# Reading a nanobody interface on a TfoX N-terminal domain

The target is a TfoX N-terminal domain-containing protein from Actinomycetes, and the sequence shown may be one domain of it. TfoX-family proteins are best known as regulators of DNA uptake in bacteria. The binder is a nanobody, a single antibody domain that reaches its target mainly through three loops, CDR1 to CDR3. Every structure and every outcome below is a model's prediction, not a laboratory measurement.

Target sequence: MSGNRELAQHVLDQVEDAADGMTLRRFFGGWALCHRGRQVGMVMDTLFVKVADDERLSWEAAGRRPFAYQAAGRTVTVRAYYSVPDEVLDDREALADLIRHAISTSSQNART

Starting nanobody: QVQLQESGGGLVQAGGSLRLSCAASRSISSNYIMNWYRQPPGMQRELVATINNKDQPFYADSVKGRFTISRDRARNTVYLQMNSLKPEDTGVYYCNAANRAPWDRNREEYWGQGTQVTVSS

In silico complex, binder last:
């Protein structure tokens, strides 16, 4: 049960200038990163961010994996969220850009 | 600096096959991700196949099982084998090389001039 609270707080601190209304919400296994109540990422062992449908292929080709978990004896893969490489987590401007993009992606999906 | 030249396009009947080639003007580094895009008439360009720096292939759902991307590192050439072609595969096919990941703000891309593929019914 070790959602990485320190990582989640670190991520929130890094992105609070990216947009107003950024919050964390606890859930089983980790933390949801939200913008005005909409999930744009999640923090488990690492950060996963929301990725648009037409971007998935390029993220996979660059070695990123979708978030996945076990439920009822089978693997559930959530292809809306992809792992962020460690070098981006250490780059405030790159992370802010990714989070702004994830916010935009989340807003488009909710309104369409 | 990388320069790319496509070849192998043409007119083919539905159900037929074509093999596209993309020759690079110099050695493609281990950091280059090689891509095939297509632009159907009147539509936006779309990514159809990718081969990463470990030679693992990835495909858009619309072409899985029909298209195969491969790389010949010794000849600095990337191929797209297109089988079971459909009229909706018609478009200009572009070779693309990217030196960095899609999230990298310093990413540079190199494009070929494109080759026309026309699939008649």
């Amino acid at each position: 049960m070790s959602g990485n609270r320190e990582l989640a707080q670190h991520v929130l601190d890094q992105v609070e200038d990216a947009a107003d209304g950024m919050t964390l919400r606890r859930f089983f296994g980790g933390w949801a990163l939200c913008h005005r109540g909409r999930q744009v990422g999640m923090v488990m062992d690492t950060l996963f961010v929301k990725v648009a449908d037409d971007e998935r292929l390029s993220w996979e080709a660059a070695g990123r994996r979708p978030f996945a978990y076990q439920a009822a004896g089978r693997t559930v893969t959530v292809r809306a969220y992809y792992s962020v490489p460690d070098e981006v987590l250490d780059d405030r401007e790159a992370l802010a850009d990714l989070i702004r993009h994830a916010i935009s992606t989340s807003s488009q999906n909710a309104r369409t | 600096q990388v320069q790319l030249q496509e070849s192998g396009g043409g007119l083919v009947q539905a159900g037929g096959s074509l093999r596209l080639s993309c020759a690079a003007s110099r050695s493609i580094s281990s950091n280059y991700i090689m891509n095939w895009y297509r632009q159907p008439p009147g539509m936006q360009r779309e990514l159809v196949a990718t081969i990463n720096n470990k030679d693992q292939p990835f495909y858009a759902d619309s072409v899985k099982g029909r298209f195969t991307i491969s790389r010949d590192r010794a000849r600095n050439t990337v191929y797209l084998q297109m089988n079971s072609l459909k009229p909706e595969d018609t478009g200009v096919y572009y070779c693309n090389a990217a030196n960095r990941a899609p999230w990298d703000r310093n990413r540079e891309e190199y494009w070929g001039q494109g080759t026309q593929v026309t699939v008649s019914s």

Residues are numbered sequentially along each chain shown, not by an antibody numbering scheme.

## The site and the starting interface

The site is built largely from target helices. One stretch, D54 to A62, mixes acidic residues with the greasy or small side chains of L57, W59, A61 and A62. Nearby lie R64 and P85, then V88, and further along D97, L98 and H101. A binder therefore meets hydrophobic patches edged with charge, mostly negative.

In the starting model, binder L47, a framework residue, rests against target L57. In CDR2, T50 and F58 contact A61, F58 also touches E60, and the N52 side chain hydrogen-bonds to the backbone of A61. In CDR3, P102 sits against S58 and W59, W103 covers W59, A62, R64, P85, V88 and L98, and R105 forms salt bridges with E93 and D97.

Each round below tests one substitution, or two together, on the parent sequence, meaning the best design at that point.

## Round 1: F58W

With F58W, the association of this binder with the target seems to deteriorate in the prediction, and the parent stays unchanged. F58 in CDR2 packs against target E60 and A61; the model offers no reliable placement for W58. Tryptophan is also aromatic but larger, so a likely reason is that the extra bulk is poorly accommodated here.

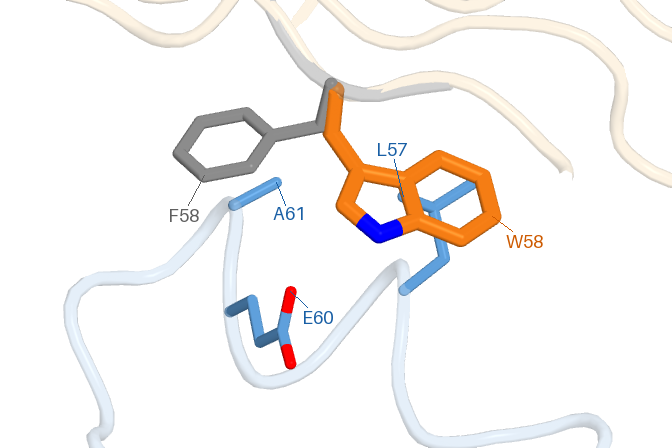
Close-up of F58W laid onto the earlier pose, with the old side chain gray, the new one orange and target residues L57, E60 and A61 blue. Only one of the repeated predictions is pictured each time, with dashes for its possible hydrogen bonds; some don't hold up in repeat predictions, and the text doesn't count them.

## Round 2: N52Q/R105G

Under N52Q/R105G, predicted binding to the target is worse, so neither change is kept. The parent has N52 bonded to the backbone of target A61 and R105 paired with E93 and D97. Neither replacement is placed with confidence. Glycine has no charge to offer those acids, which probably contributes, but the pair cannot show how much each substitution costs.

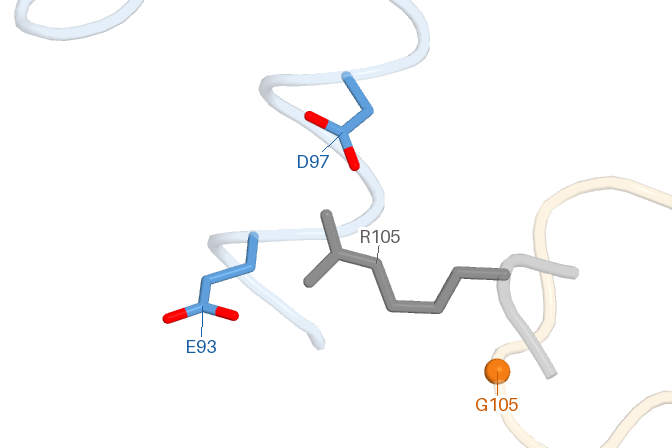
Close-up of R105G laid onto the earlier pose, with target residues E93 and D97.

## Round 3: N52F

Carrying N52F, the binder is predicted to attach to the target less firmly, and N52 remains in the parent. The asparagine side chain in CDR2 hydrogen-bonds to the backbone of target A61. The position of F52 is uncertain in the model, but a phenylalanine side chain cannot make a hydrogen bond of that kind, which plausibly accounts for the loss.

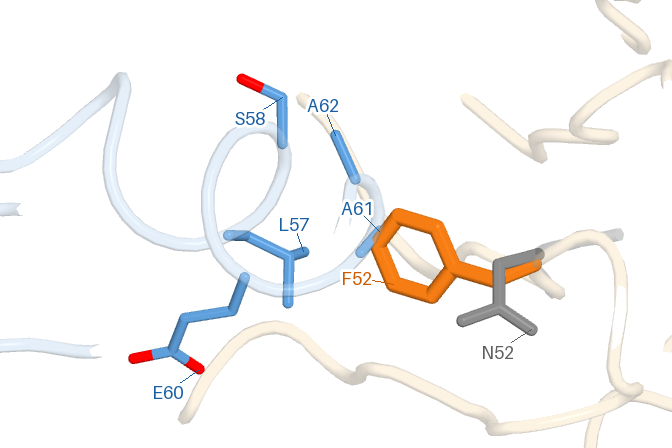
Close-up of N52F laid onto the earlier pose, with target residues L57, S58, E60, A61 and A62.

## Round 4: W103T/R105K

Introduced into the parent sequence, W103T/R105K produces a large predicted loss in binding to the target, and both changes are dropped. W103 is the broad CDR3 contact spanning W59 to L98, while R105 pairs with E93 and D97. The model cannot settle either new side chain. Threonine is far smaller than tryptophan and not aromatic, a probable factor; lysine at least keeps the positive charge. The two effects remain unseparated.

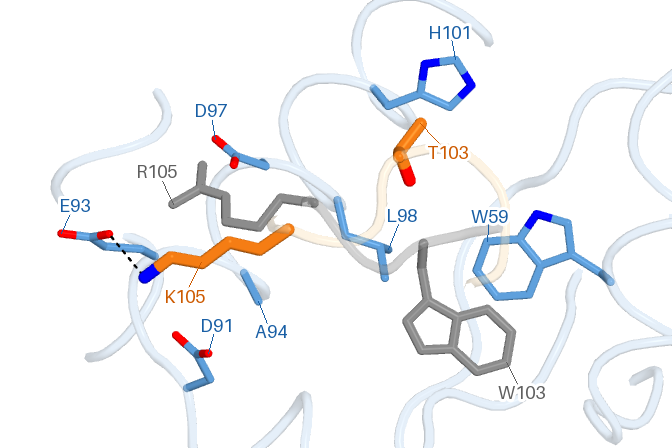
Close-up of W103T and R105K, with target residues W59, D91, E93, A94, D97, L98 and H101.

## Round 5: T50D/F58I

If T50D/F58I is made, the binder is expected to bind the target worse, and the parent stands. Both positions are in CDR2: T50 packs against target A61, and F58 against E60 and A61. No dependable pose emerges for D50 or I58. Aspartate brings a negative charge near acidic E60, which may be unfavorable, though the share due to each substitution is unknown.

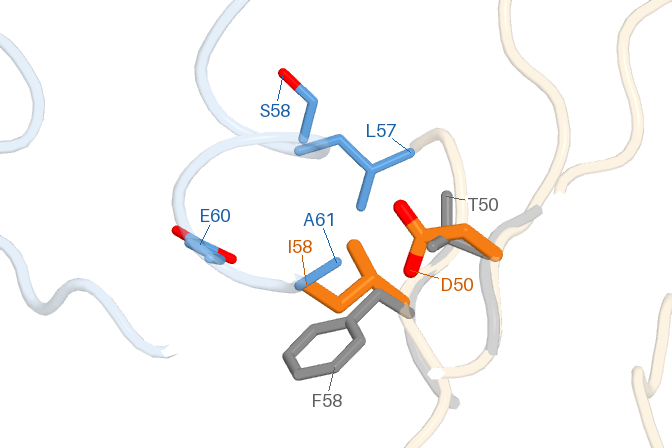
Close-up of F58I and T50D laid onto the earlier pose, with target residues L57, S58, E60 and A61.

## Round 6: F58L/P102L

As for F58L/P102L, the binder ends up binding worse by prediction, and neither leucine is carried forward. F58 lies against E60 and A61, while P102 in CDR3 lies against S58 and W59. Both leucines are modelled without confidence. Leucine is hydrophobic but lacks the flat ring of phenylalanine, which may matter at position 58; the pairing prevents a firmer claim.

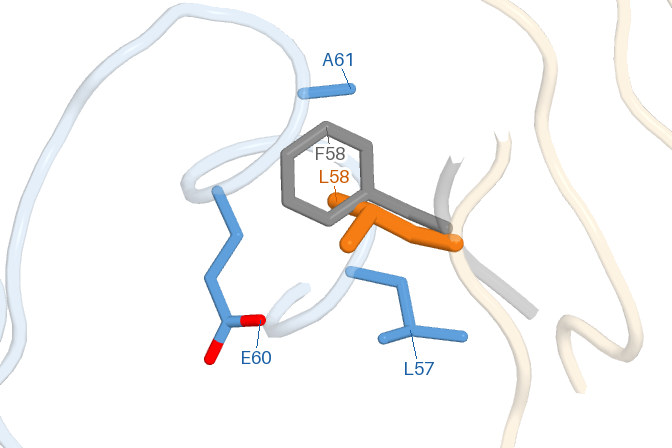
Close-up of F58L, with target residues L57, E60 and A61.

## Round 7: N31F

With N31F, the association of this binder with the target seems to improve greatly, as modelled, and F31 joins the parent sequence. Neither N31 nor F31, in CDR1, keeps a steady target contact. The gains appear at its neighbors and beyond: Y32 now packs on A62, I33 on S58, and L47 on D54. An indirect effect is likely, perhaps through the bulky aromatic ring supporting the loop, but the contacts do not prove it.

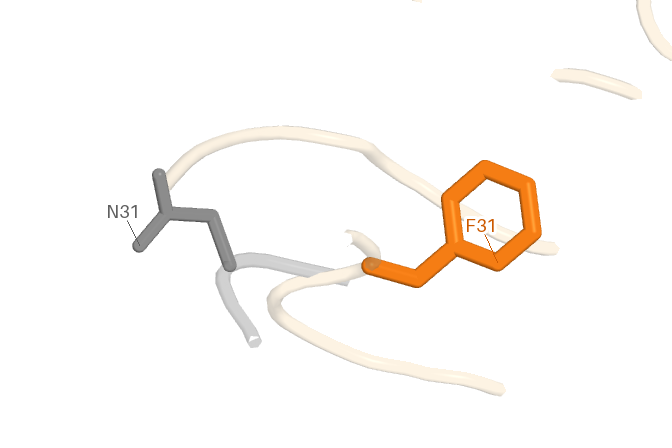
Close-up of N31F with the old binder laid onto the new pose; no target residue is close enough to be drawn.

## Round 8: F58H

Under F58H, binding to the target is worse in the prediction, so the parent keeps F58 alongside F31. H58 loses the steady contact with E60 and A61, and the whole pose shifts. I33 trades S58 for A61 and A62, and Y37 reaches L57, but L47 lets go of D54 and N52 loses its hydrogen bond to A61. Histidine is more polar than phenylalanine, which probably suits this packing spot less well.

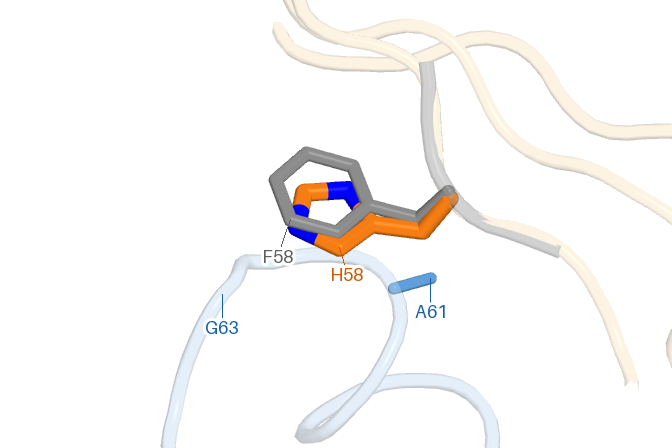
Close-up of F58H with the old binder laid onto the new pose, with target residues A61 and G63.

## Round 9: W103K

Carrying W103K, the binder is expected to attach to the target far less firmly, and W103 stays. The parent tryptophan packs across W59, A62, R64, P85, V88 and L98; K103 has no trustworthy position. Lysine swaps a broad aromatic surface for a flexible charged chain, and its positive charge would sit near target R64. Either could plausibly hurt.

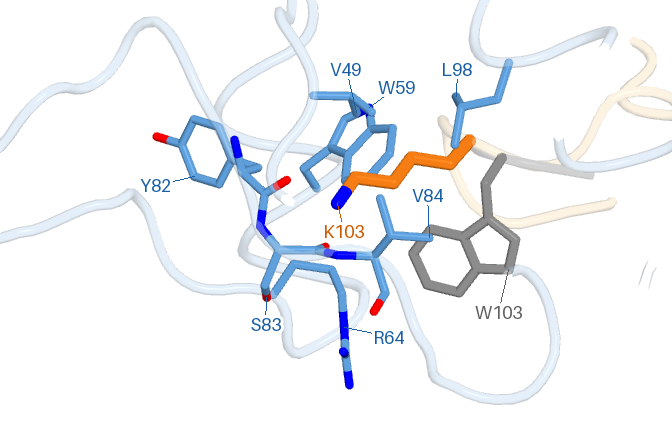
Close-up of W103K laid onto the earlier pose, with target residues V49, W59, R64, Y82, S83, V84 and L98.

## Round 10: W103Y

Introduced into the parent sequence, W103Y produces a predicted gain in binding to the target, and Y103 is carried forward with F31. Tyrosine keeps the packing on W59, R64, P85, V88 and L98 and gives up only A62, while I33 picks up A61. One inference is that a smaller aromatic side chain fits this pocket with less crowding while still covering most of it.

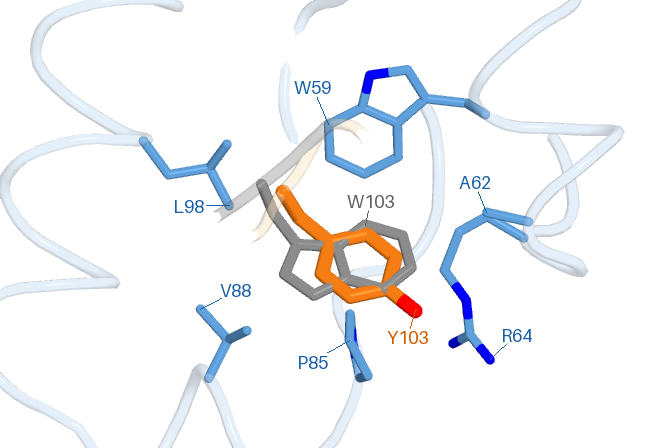
Close-up of W103Y, with target residues W59, A62, R64, P85, V88 and L98.

## Round 11: N52H

If N52H is made, the binder is predicted to bind the target far worse, so N52 is retained. H52 still hydrogen-bonds to the backbone of target A61, but its packing moves from A61 to A62, and L47 loses D54. The larger ring may disturb the fit; still, these modest contact changes do not fully explain so large a drop.

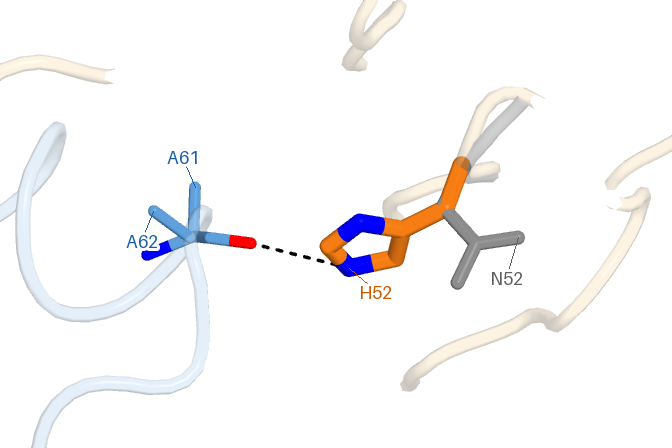
Close-up of N52H with the old binder laid onto the new pose, with target residues A61 and A62.

## Round 12: F58I

As for F58I, the binder ends up binding far worse in the model's estimate, and F58 stays. I58 itself keeps E60 and A61 and even adds L57, as does T50. Elsewhere, I33 loses A61 and L47 loses D54. Isoleucine is greasy but not aromatic, so the missing ring is a possible cause, although the contact list alone would not predict this result.

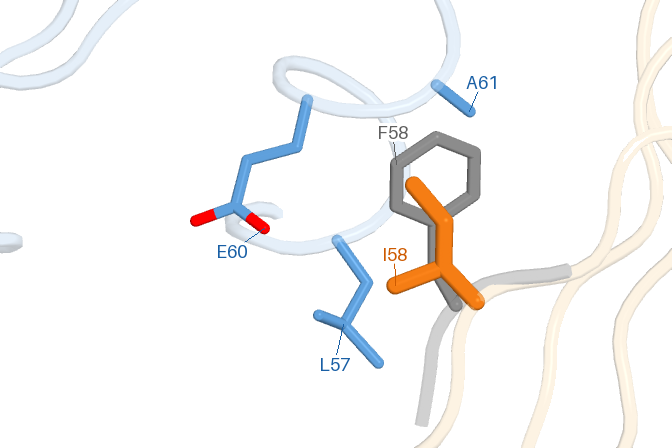
Close-up of F58I, with target residues L57, E60 and A61.

## Round 13: I33F/P102V

With I33F/P102V, the association of this binder with the target seems to hold, on prediction, at about the same level, and the parent is left as it was. F33 exchanges S58 for A62 while keeping A61, and V102 keeps S58 and W59 but drops A62. Y103 gains A62, whereas Y32 loses it and L47 loses D54. All the swapped residues are hydrophobic, which may be why gains and losses roughly cancel.

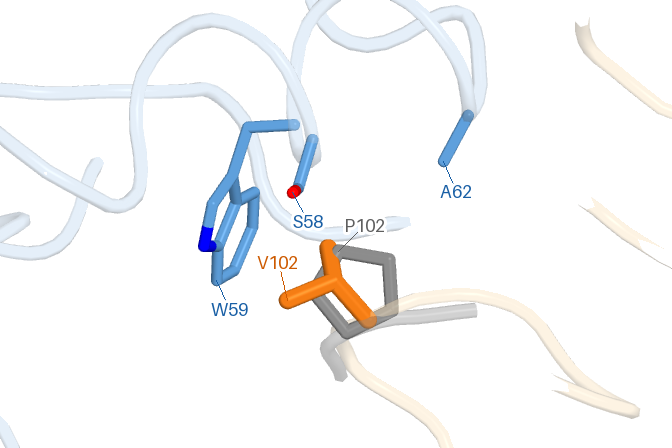
Close-up of P102V, with target residues S58, W59 and A62.

## Round 14: I33L/D104Y

Under I33L/D104Y, predicted binding to the target is better, and both changes enter the parent beside F31 and Y103. L33 keeps S58 but drops A61. D104 had no steady contact; Y104 packs on V88 and A94. R105 now forms a salt bridge with E55, packs on L98 and hydrogen-bonds to H101. Some contacts go: L47 with D54, N52's packing on A61, and Y103 with L98. Replacing an idle acid with an aromatic surface probably helps, but the two substitutions were not tested apart.

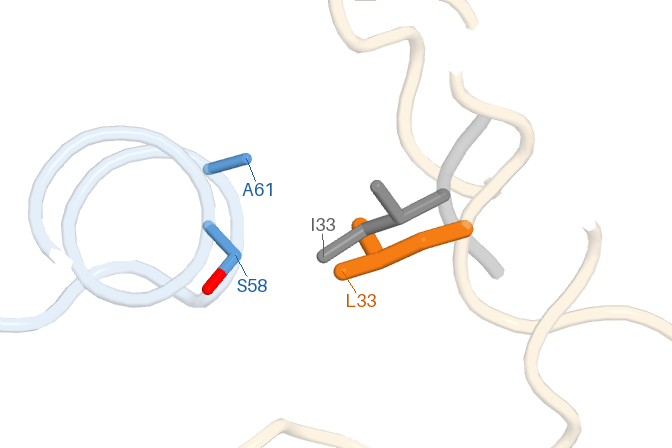
Close-up of I33L, with target residues S58 and A61.

## Round 15: Y103W

Carrying Y103W, the binder is predicted to attach to the target less firmly, so Y103 remains. W103 keeps everything Y103 touches, W59, R64, P85 and V88, and adds A62 and L98. More contacts thus accompany a weaker prediction. Crowding by the larger ring is a reasonable guess, but the contacts do not show it.

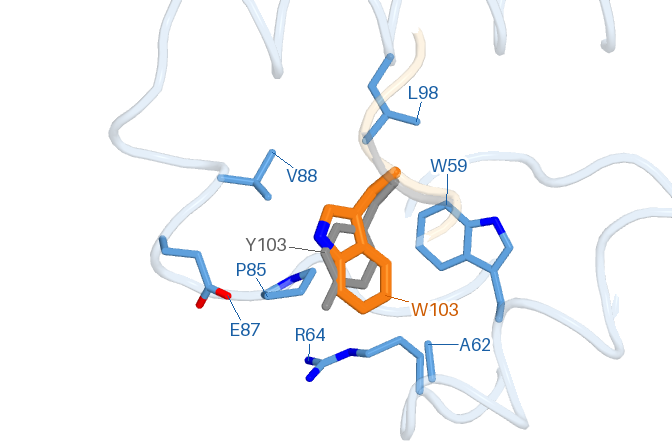
Close-up of Y103W, with target residues W59, A62, R64, P85, E87, V88 and L98.

## Round 16: Y103S

Introduced into the parent sequence, Y103S produces a large predicted loss in binding to the target, and the parent keeps Y103. S103 holds W59, reaches L98 and hydrogen-bonds to R64, but loses P85 and V88. New hydrogen bonds also link the P102 backbone to R64 and Y104 to E87, while F58 loses L57, P102 loses A62 and Y104 loses A94. The added polar contacts apparently do not make up for the missing aromatic bulk.

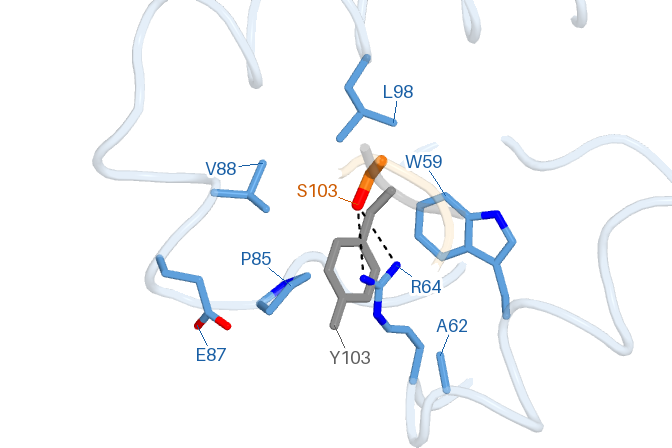
Close-up of Y103S, with target residues W59, A62, R64, P85, E87, V88 and L98.

## The best design

The overall best is the parent left standing after the last round. It carries N31F, I33L, W103Y and D104Y, and is predicted to bind far better than the starting nanobody.

Final nanobody: QVQLQESGGGLVQAGGSLRLSCAASRSISSFYLMNWYRQPPGMQRELVATINNKDQPFYADSVKGRFTISRDRARNTVYLQMNSLKPEDTGVYYCNAANRAPYYRNREEYWGQGTQVTVSS

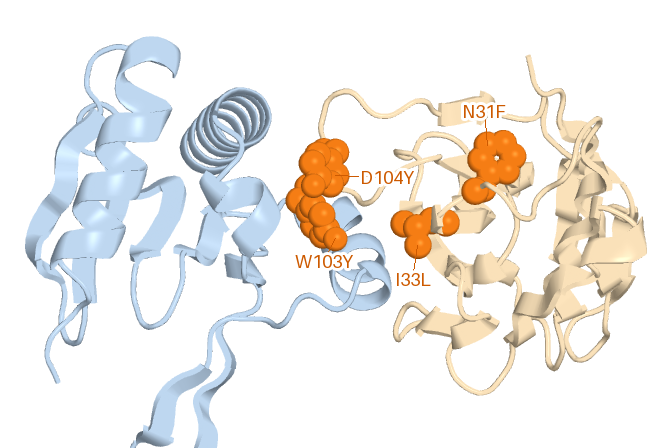
The whole final complex, with the target pale blue, the binder pale orange and the side chains that differ from the start as orange spheres.

## What this target wants from a binder

The predictions favor an aromatic CDR3 residue at binder position 103, lying against target W59, R64, P85 and V88. Tyrosine does best, tryptophan is somewhat behind, and lysine or serine costs a great deal. Next to it, Y104 adds packing on V88 and A94, though its benefit was seen only together with I33L.

In CDR2, the predictions favor phenylalanine at position 58, against L57, E60 and A61. Tryptophan, histidine and isoleucine each do worse alone, and leucine does worse in a pair. Position 52 favors asparagine, bonded to the backbone of A61. Histidine keeps that bond and still fares badly, so the bond is not the whole requirement.

R105 suits the acidic edge of the site, pairing with E55 in the final model. Its replacements were tried only alongside other changes, so its own weight is uncertain. The same caution covers T50 and P102, and valine at 102 was tolerated when paired with I33F.

In CDR1, phenylalanine at 31 is strongly favored despite having no steady target contact, a reminder that a residue can matter through its neighbors. Position 33 appears to accept hydrophobic side chains, with no clear ranking among them.

What to avoid, on these predictions, is removing the aromatic ring at 103 or 58, and judging a substitution by its number of contacts alone.